# Editing a minibinder against FMN-dependent NADH-azoreductase

The target is a bacterial FMN-dependent NADH-azoreductase.

Target sequence: MTKLLHISASPRGEKSKSRALALAHIKNRIATDPALQVDTIDLWDEVLPQFDGDWAAAKMTLFGEGEMTDEMQANWTHLTEITNRFTAADHYVFNVPMWNSGIPYRLKQYIDIITQPGFYTGSHPRPDIMAFCLARQQR

Starting binder sequence: NDESKNKAEVTAYIDGKKIDVDSEYDPKTGVASAFTPLLVNKLLTIEFKMKSGDKLDSMKMEFPLEN

The two are predicted to dock like this:
């Protein structure tokens, strides 16, 4: 069973050109693989951890170093849930508006979460295919 | 040129070294796609450049996947 994770980085919802492109791309993928399961994350609707400061400290408590506070445990659980959602997919589609030379800050925050040390088993995650839907959109 | 003739280029790097990627740009859909590895203990950098007339915009995503 093939899973596709769609990561929407546009804050504009239904008015987003990059999101419209991603949805059209996904529709075409479904037409060729009707059993495709699609999981969509809207980075502007998601609760992303606001506090990433003690994640390394939380990791060390799993190796017996120090004590994990309730806040550290909740943050670790939340980061793990986000990362597991990412690694559960076989294919990835990002839609990203091109406002300037940088990426939207919510996307940077998301990438920082999914790339944190300690969440992977040392085997390749399976994103052999990542598609990026880019559109210039004036404000 | 009108805006419908935008062009996009995808470039990928592993630990700062450019790699060949199978990339496509479809001007009808505006989709740029690339097939890229995500390797543990490597830095994957994906750079996008979009040209519209004389304007060039670029964007870079970095995936520093650590063990």
């Amino acid at each position: 069973m093939t899973k596709l994770l769609h990561i929407s980085a546009s804050p504009r919802g239904e008015k987003s050109k990059s999101r419209a492109l991603a949805l059209a791309h996904i529709k075409n993928r479904i037409a060729t693989d009707p059993a495709l399961q699609v999981d969509t994350i809207d980075l502007w609707d998601e609760v992303l951890p606001q506090f990433d400061g003690d994640w390394a400290a939380a990791k060390m408590t799993l190796f017996g170093e120090g004590e994990m506070t309730d806040e550290m445990q909740a943050n670790w659980t939340h980061l793990t849930e986000i990362t597991n959602r990412f690694t559960a997919a076989d294919h990835y589609v990002f839609n990203v508006p091109m406002w300037n030379s940088g990426i939207p800050y919510r996307l940077k925050q998301y990438i920082d979460i999914i790339t944190q040390p300690g969440f992977y088993t040392g085997s390749h995650p399976r994103p052999d295919i990542m598609a990026f839907c880019l559109a210039r959109q004036q404000r | 040129n009108d805006e419908s003739k935008n062009k996009a280029e995808v470039t990928a790097y592993i630990d700062g070294k450019k790699i060949d990627v199978d990339s496509e740009y479809d001007p009808k859909t505006g989709v740029a796609s690339a097939f890229t590895p995500l390797l543990v203990n490597k830095l994957l950098t994906i750079e996008f450049k979009m040209k519209s007339g004389d304007k060039l915009d670029s964007m870079k995503m970095e995936f520093p996947l650590e063990n």

All structures and outcomes here come from a structure prediction model and have not been tested experimentally.

## Trial 1: T to A at position 36, E to S at position 66

With these two replacements in the binder, the modelled interaction got stronger, and the variant became the working design. On the binder's third strand, T36 had only grazed the target, whereas A36 formed a backbone hydrogen bond with target M130. A smaller side chain may have let the strands sit closer. Loop residue S66, like E66, only brushed the target loop around P117. Neither replacement was tested alone, so the credit cannot be assigned.

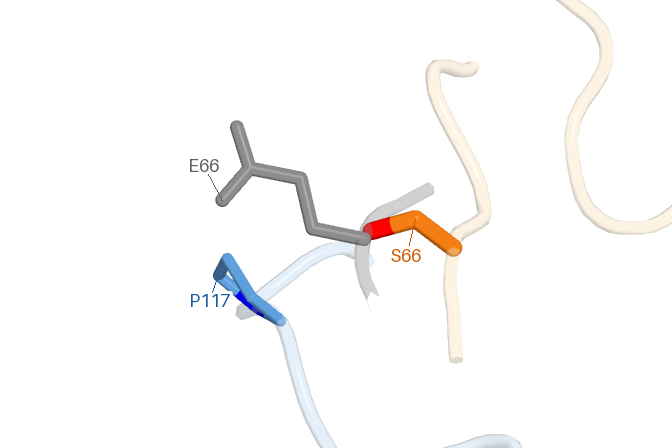
E to S at binder position 66 near target P117, with the old side chain gray, the new one orange and the target's residues blue. Only one of the repeated predictions is pictured each time, with dashes for its possible hydrogen bonds; the text counts only contacts that most of the models share.

## Trial 2: T to W at position 29, A to V at position 36

Predicted binding was essentially unchanged, so the working design stayed. Binder V36 kept the backbone bond and added nonpolar contact with target M130 and F132, suggesting room for a modest hydrophobic side chain. Despite its bulk, loop residue W29 made no more of target K17 than threonine had.

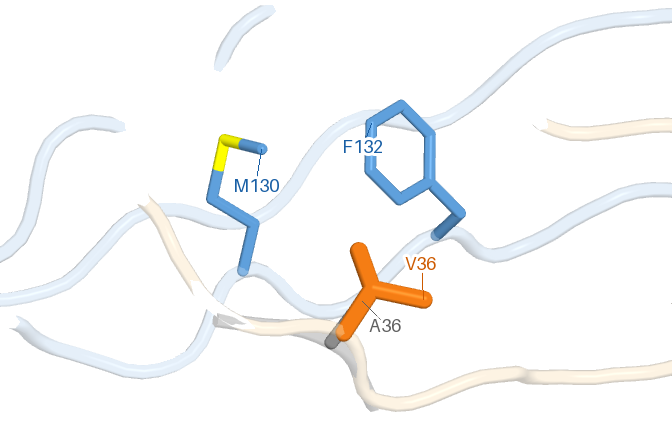
A to V at binder position 36, with target M130 and F132.

## Trial 3: E to Q at position 3, A to V at position 34, M to E at position 50

The modelled interaction held about level, and the replacements were not kept. Binder position 3 had no lasting target contact either way. On the third strand, V34 lost the backbone bond that alanine had made with target F132, while on the fourth, E50 lay against target R136 as methionine had. The contacts do not show why the lost bond carried no net cost.

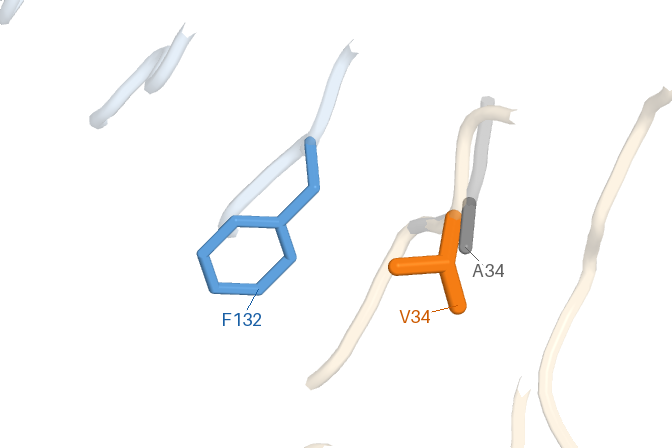
A to V at binder position 34, with target F132.

## Trial 4: P to L at position 37, L to M at position 65

This variant was expected to be a weaker binder and was set aside. Binder position 37 remained marginal to the interface, and loop residue M65 met target T115 and Y120 just as leucine had. Binder L38, however, lost touch with target Y92. Removing the rigid proline next door may have unsettled it.

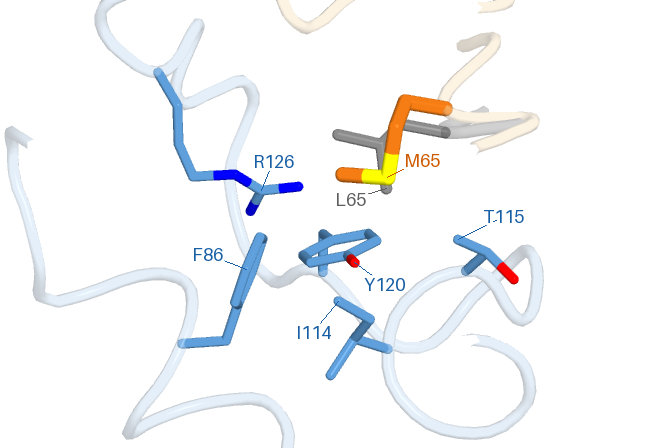
L to M at binder position 65, with target F86, I114, T115, Y120 and R126.

## Trial 5: A to E at position 36, M to Q at position 59

The modelled interaction got much weaker, and the pair was rejected. The binder could no longer be placed reliably, so its new contacts are unknown. M59, on its fifth strand, had occupied a largely nonpolar patch formed by target V96, P97, M98, G102, I103 and L134, and A36 had paired with target M130. Either a polar amide in that patch or a charge beside the paired strands could have been costly.

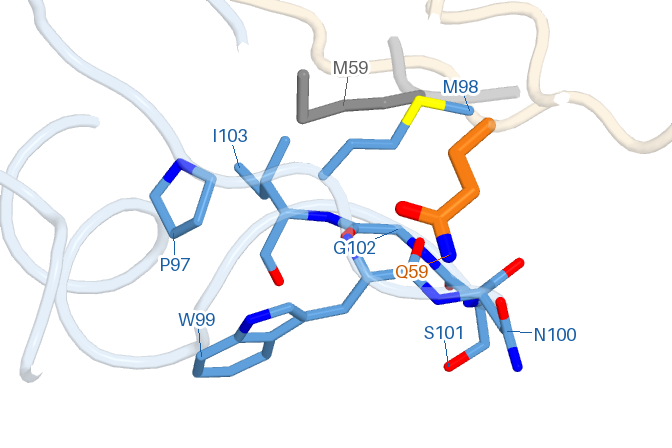
M to Q at binder position 59, laid onto the earlier design's pose, with target residues P97 through I103.

## Trial 6: V to I at position 31, L to A at position 38

These replacements gave a weaker predicted binder and were dropped. Binder L38 had reached from its loop to target F86, Y92 and M130, but alanine reached only M130, probably leaving a hydrophobic site underfilled. On the third strand, I31 kept target L21 and A135 but lost K17, which may also have mattered.

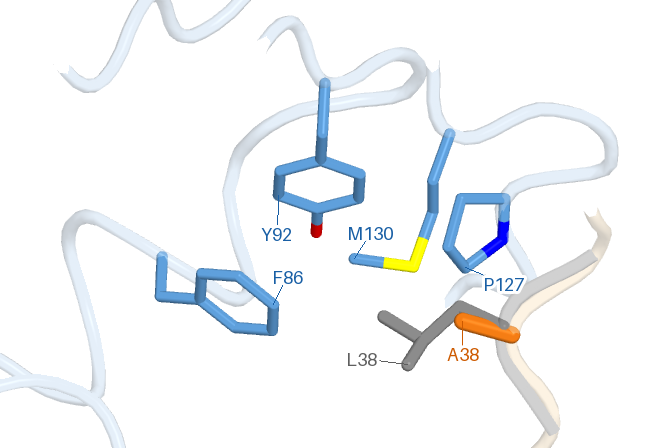
L to A at binder position 38, with target F86, Y92, P127 and M130.

## Trial 7: V to M at position 31, L to M at position 38

The modelled interaction weakened, leaving the working design in place. Binder M31 held none of valine's contacts with target K17, L21 and A135. M38 retained target F86 and met D128, but gave up Y92 and M130. Methionine is hydrophobic too, so the branched shapes of valine and leucine may be what suited these sites.

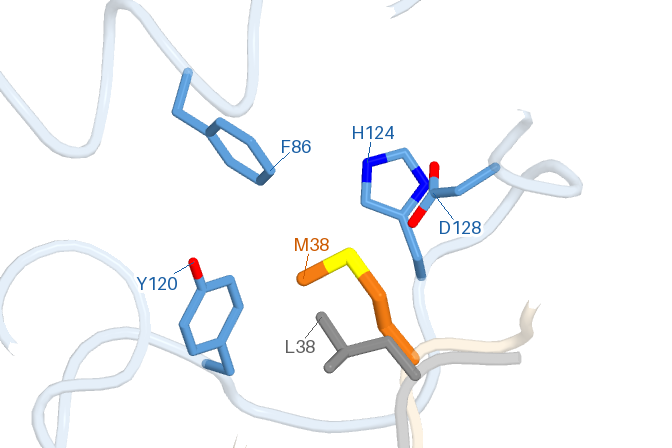
L to M at binder position 38, with the old binder laid onto the new pose and target F86, Y120, H124 and D128 drawn.

## Trial 8: L to F at position 39, S to D at position 58

The result was expected to bind more weakly and was not carried forward. Binder loop residue F39 gained contact with target P125. On the fifth strand, though, S58 had skimmed target M98 through G102, and D58 made no lasting contact. A carboxylate may fit poorly beside that uncharged loop, but such light contacts leave the cause uncertain.

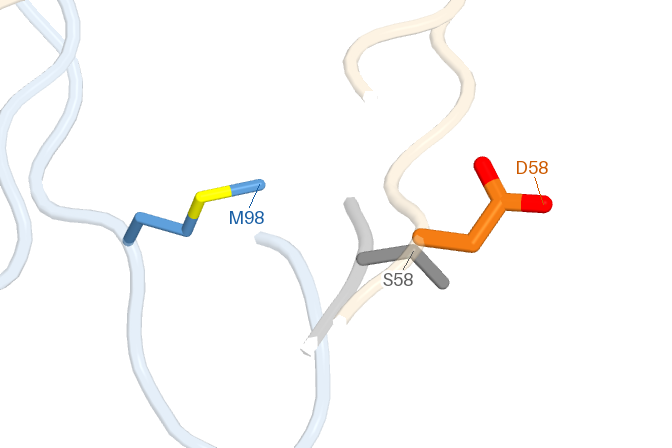
S to D at binder position 58, with target M98.

## Trial 9: T to S at position 29, L to P at position 38

Predicted binding fell, and the variant was discarded. Binder S29 picked up target L21, but P38 left the site at F86, Y92 and M130 and only grazed target P125 and P127. Binder A32 also lost its backbone bond with target L134. Proline lacks leucine's reach and restricts the backbone, which may have disturbed the strand pairing.

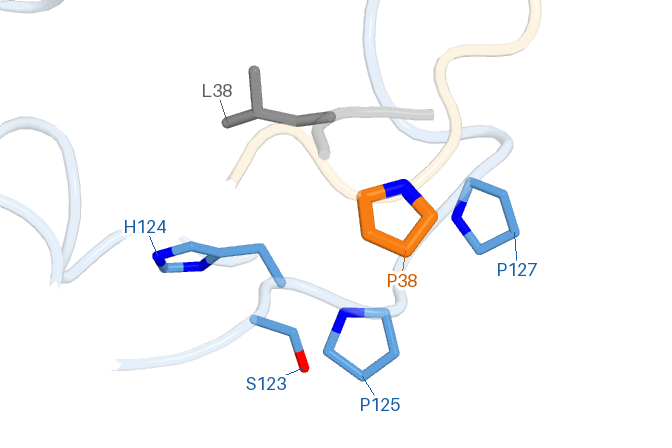
L to P at binder position 38, with the old binder laid onto the new pose and target S123, H124, P125 and P127 drawn.

## Trial 10: P to S at position 37, M to E at position 59

The modelled interaction got weaker, so neither replacement was retained. No dependable binding arrangement emerged. Binder P37 had had little contact to lose, whereas E59 would bring a negative charge to the nonpolar patch around target M98. That is the likelier problem, although the serine could have loosened the binder's backbone.

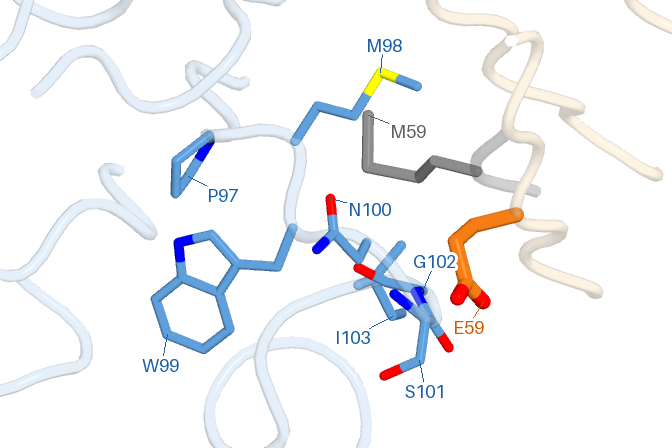
M to E at binder position 59, laid onto the earlier design's pose, with target residues P97 through I103.

## Trial 11: E to L at position 3, L to H at position 38

This pair was expected to make a weaker binder and was passed over. Binder L3 just brushed target L21, while the more polar H38 lost Y92 and M130 and made only faint contact with F86. The binder shifted, with its V31 moving from target K17, L21 and A135 to H25 and C133. Leucine at position 38 may help hold the strand in register.

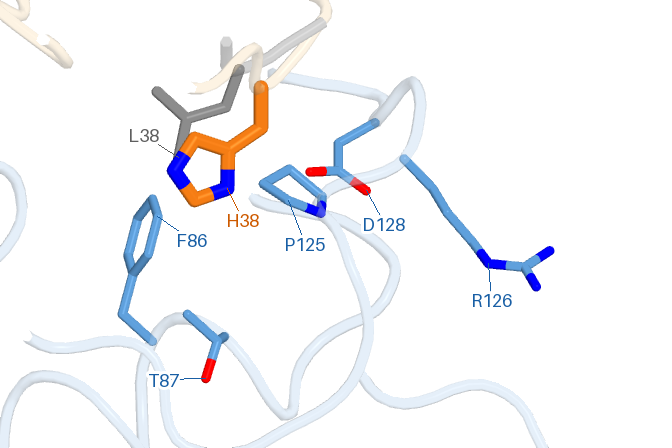
L to H at binder position 38, with the old binder laid onto the new pose and target F86, T87, P125, R126 and D128 drawn.

## Trial 12: V to E at position 10, M to K at position 59

Predicted binding dropped sharply, and the working design stood. The binder's placement was again too uncertain to read contacts from. V10, on its first strand, had rested against target L134, as had M59, so both replacements put charges at hydrophobic sites. Glutamine, glutamate and lysine at position 59 had now all accompanied losses, suggesting a dislike of polar groups there, though each came with another replacement.

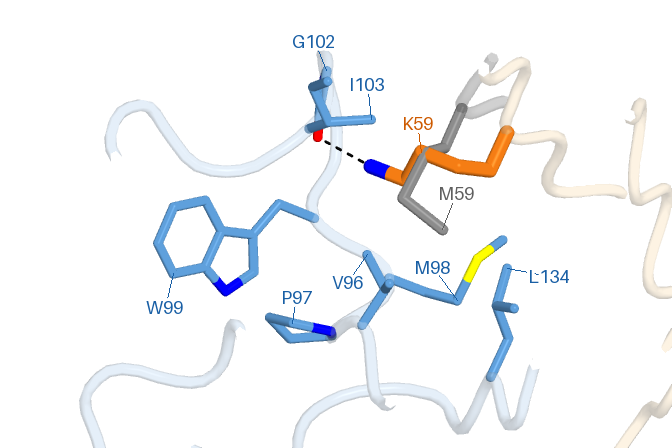
M to K at binder position 59, with target V96, P97, M98, W99, G102, I103 and L134.

## Trial 13: I to V at position 46, F to V at position 63

The modelled interaction became weaker, and the replacements were left behind. Binder V46, on the fourth strand, still touched target F132. On the fifth, F63 had nestled among target F94, I111, M130 and F132, and valine lost all of them, only grazing T115. This aromatic-rich site probably needs a large nonpolar side chain.

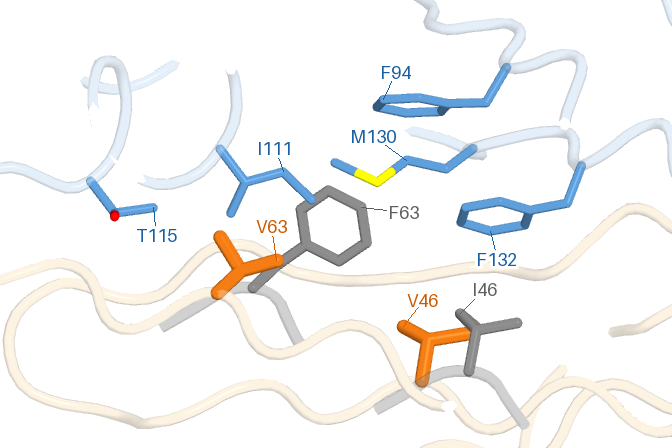
F to V at binder position 63 and I to V at position 46, with target F94, I111, T115, M130 and F132.

## Trial 14: F to T at position 35, M to A at position 59

This variant was expected to be a stronger binder and became the working design. Binder T35 exchanged target I129 and A131 for D128, and A59 kept only M98 and G102 from methionine's patch. Elsewhere, binder M50 gained target A135, M61 gained I111, and S66 formed a backbone bond with G118. The smaller side chains may have let the binder settle better. Position 59 evidently did not need bulk, which fits polarity being the earlier problem.

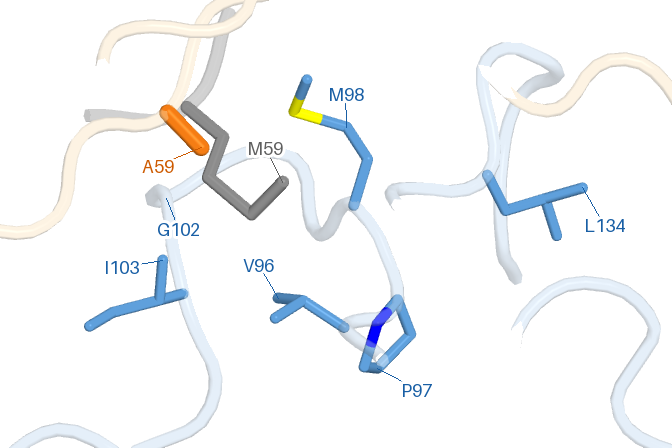
M to A at binder position 59, with target V96, P97, M98, G102, I103 and L134.

## Trial 15: N to D at position 6, T to E at position 29

The modelled interaction got stronger, and both replacements were carried forward. Binder T29, by now resting against target L21, gave way to a glutamate that formed a salt bridge with K17 on the same helix. Neighbouring binder G30 gained a backbone bond with target R136. Position 6 had no lasting contact before or after, so the charge pair is the more plausible cause.

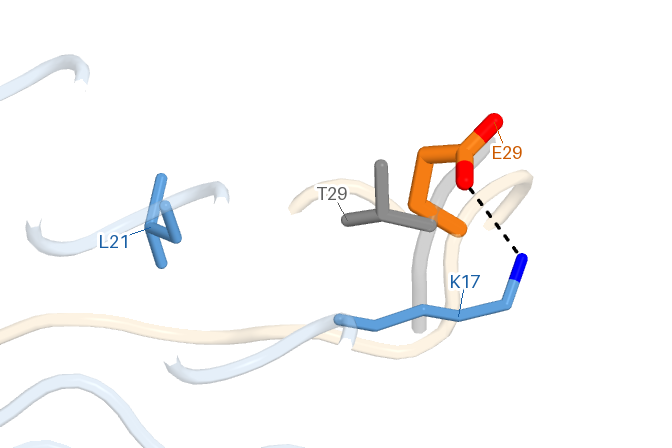
T to E at binder position 29, with target K17 and L21.

## Trial 16: E to D at position 29, N to D at position 67

Expected binding stayed about the same, as did the working design. Binder D29 preserved the salt bridge with target K17, suggesting that the charge mattered more than side-chain length. At the binder's C-terminus, D67 touched target T121 in place of Y120, with no evident benefit.

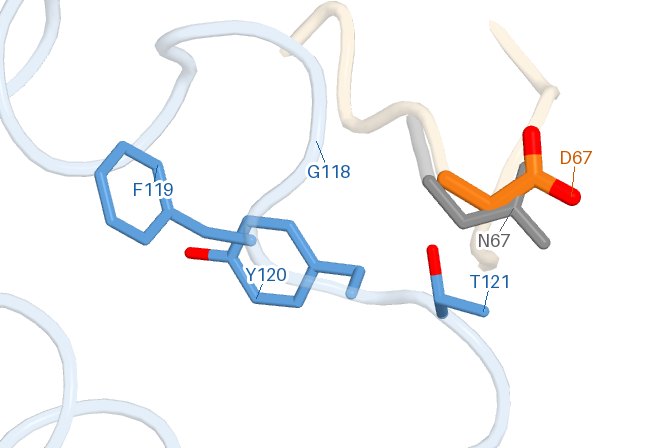
N to D at binder position 67, with target G118, F119, Y120 and T121.

## Trial 17: E to K at position 3, I to V at position 14, P to F at position 64

Together these gave a stronger predicted binder, which became the working design. Binder positions 3 and 14 had no lasting target contact in either form, and F64 touched target T115 less than proline had. Nearby, binder S66 gained a backbone bond with target F119, while N67 lost Y120. Removing proline may have freed the tail to follow the target loop, but the contacts do not clearly explain the gain.

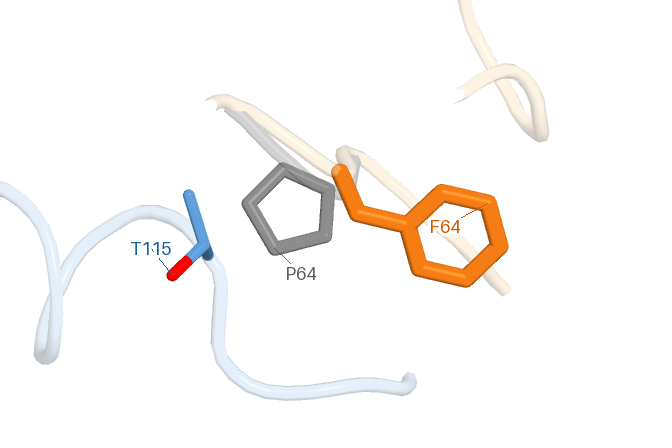
P to F at binder position 64, with target T115.

## The final design

The best design overall combined the replacements from trials 1, 14, 15 and 17. It was expected to be a much stronger binder than the starting sequence, and its interface was predicted with confidence.

Final binder sequence: NDKSKDKAEVTAYVDGKKIDVDSEYDPKEGVASATAPLLVNKLLTIEFKMKSGDKLDSAKMEFFLSN

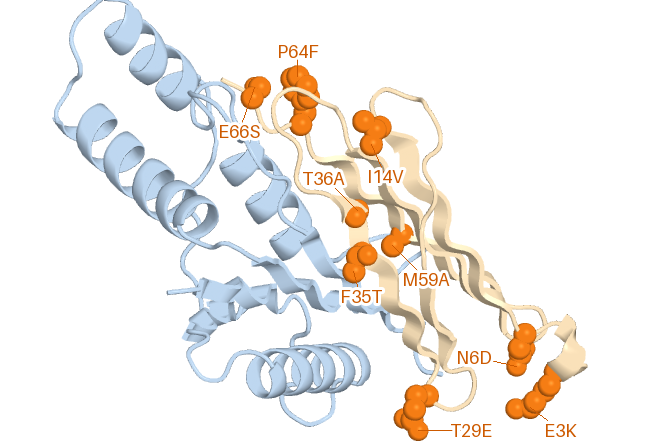
The whole final complex, with the target pale blue, the binder pale orange and the side chains that differ from the start as orange spheres.

## What this target wants from a binder

The predictions favor a binder that pairs with the target's strand. Binder G30, A32, A34, A36 and L38 made backbone bonds along target R136, L134, F132, M130 and D128, while S66 bonded to the loop from G118 to Y120. Alanine or valine suited position 36, and a compact valine suited position 31, against target K17, L21 and A135.

They also favor hydrophobic side chains around that pairing: leucine at binder position 38 for target F86, Y92 and M130, and phenylalanine at 63 for F94, I111 and F132. Binder I46, F48, M50 and M61 covered the nonpolar surface around target F132 and L134, and L65 met T115 and Y120. Position 59 did well with a nonpolar residue, even one as small as alanine. At the edge, an acidic residue at position 29 complemented target K17, and binder D57 paired with R139.

The predictions argue against polar or charged residues at position 59, shrinking F63, and exchanging L38 for alanine, methionine, proline or histidine. Because every trial combined replacements, these preferences remain inferences, best supported where the same pattern recurred.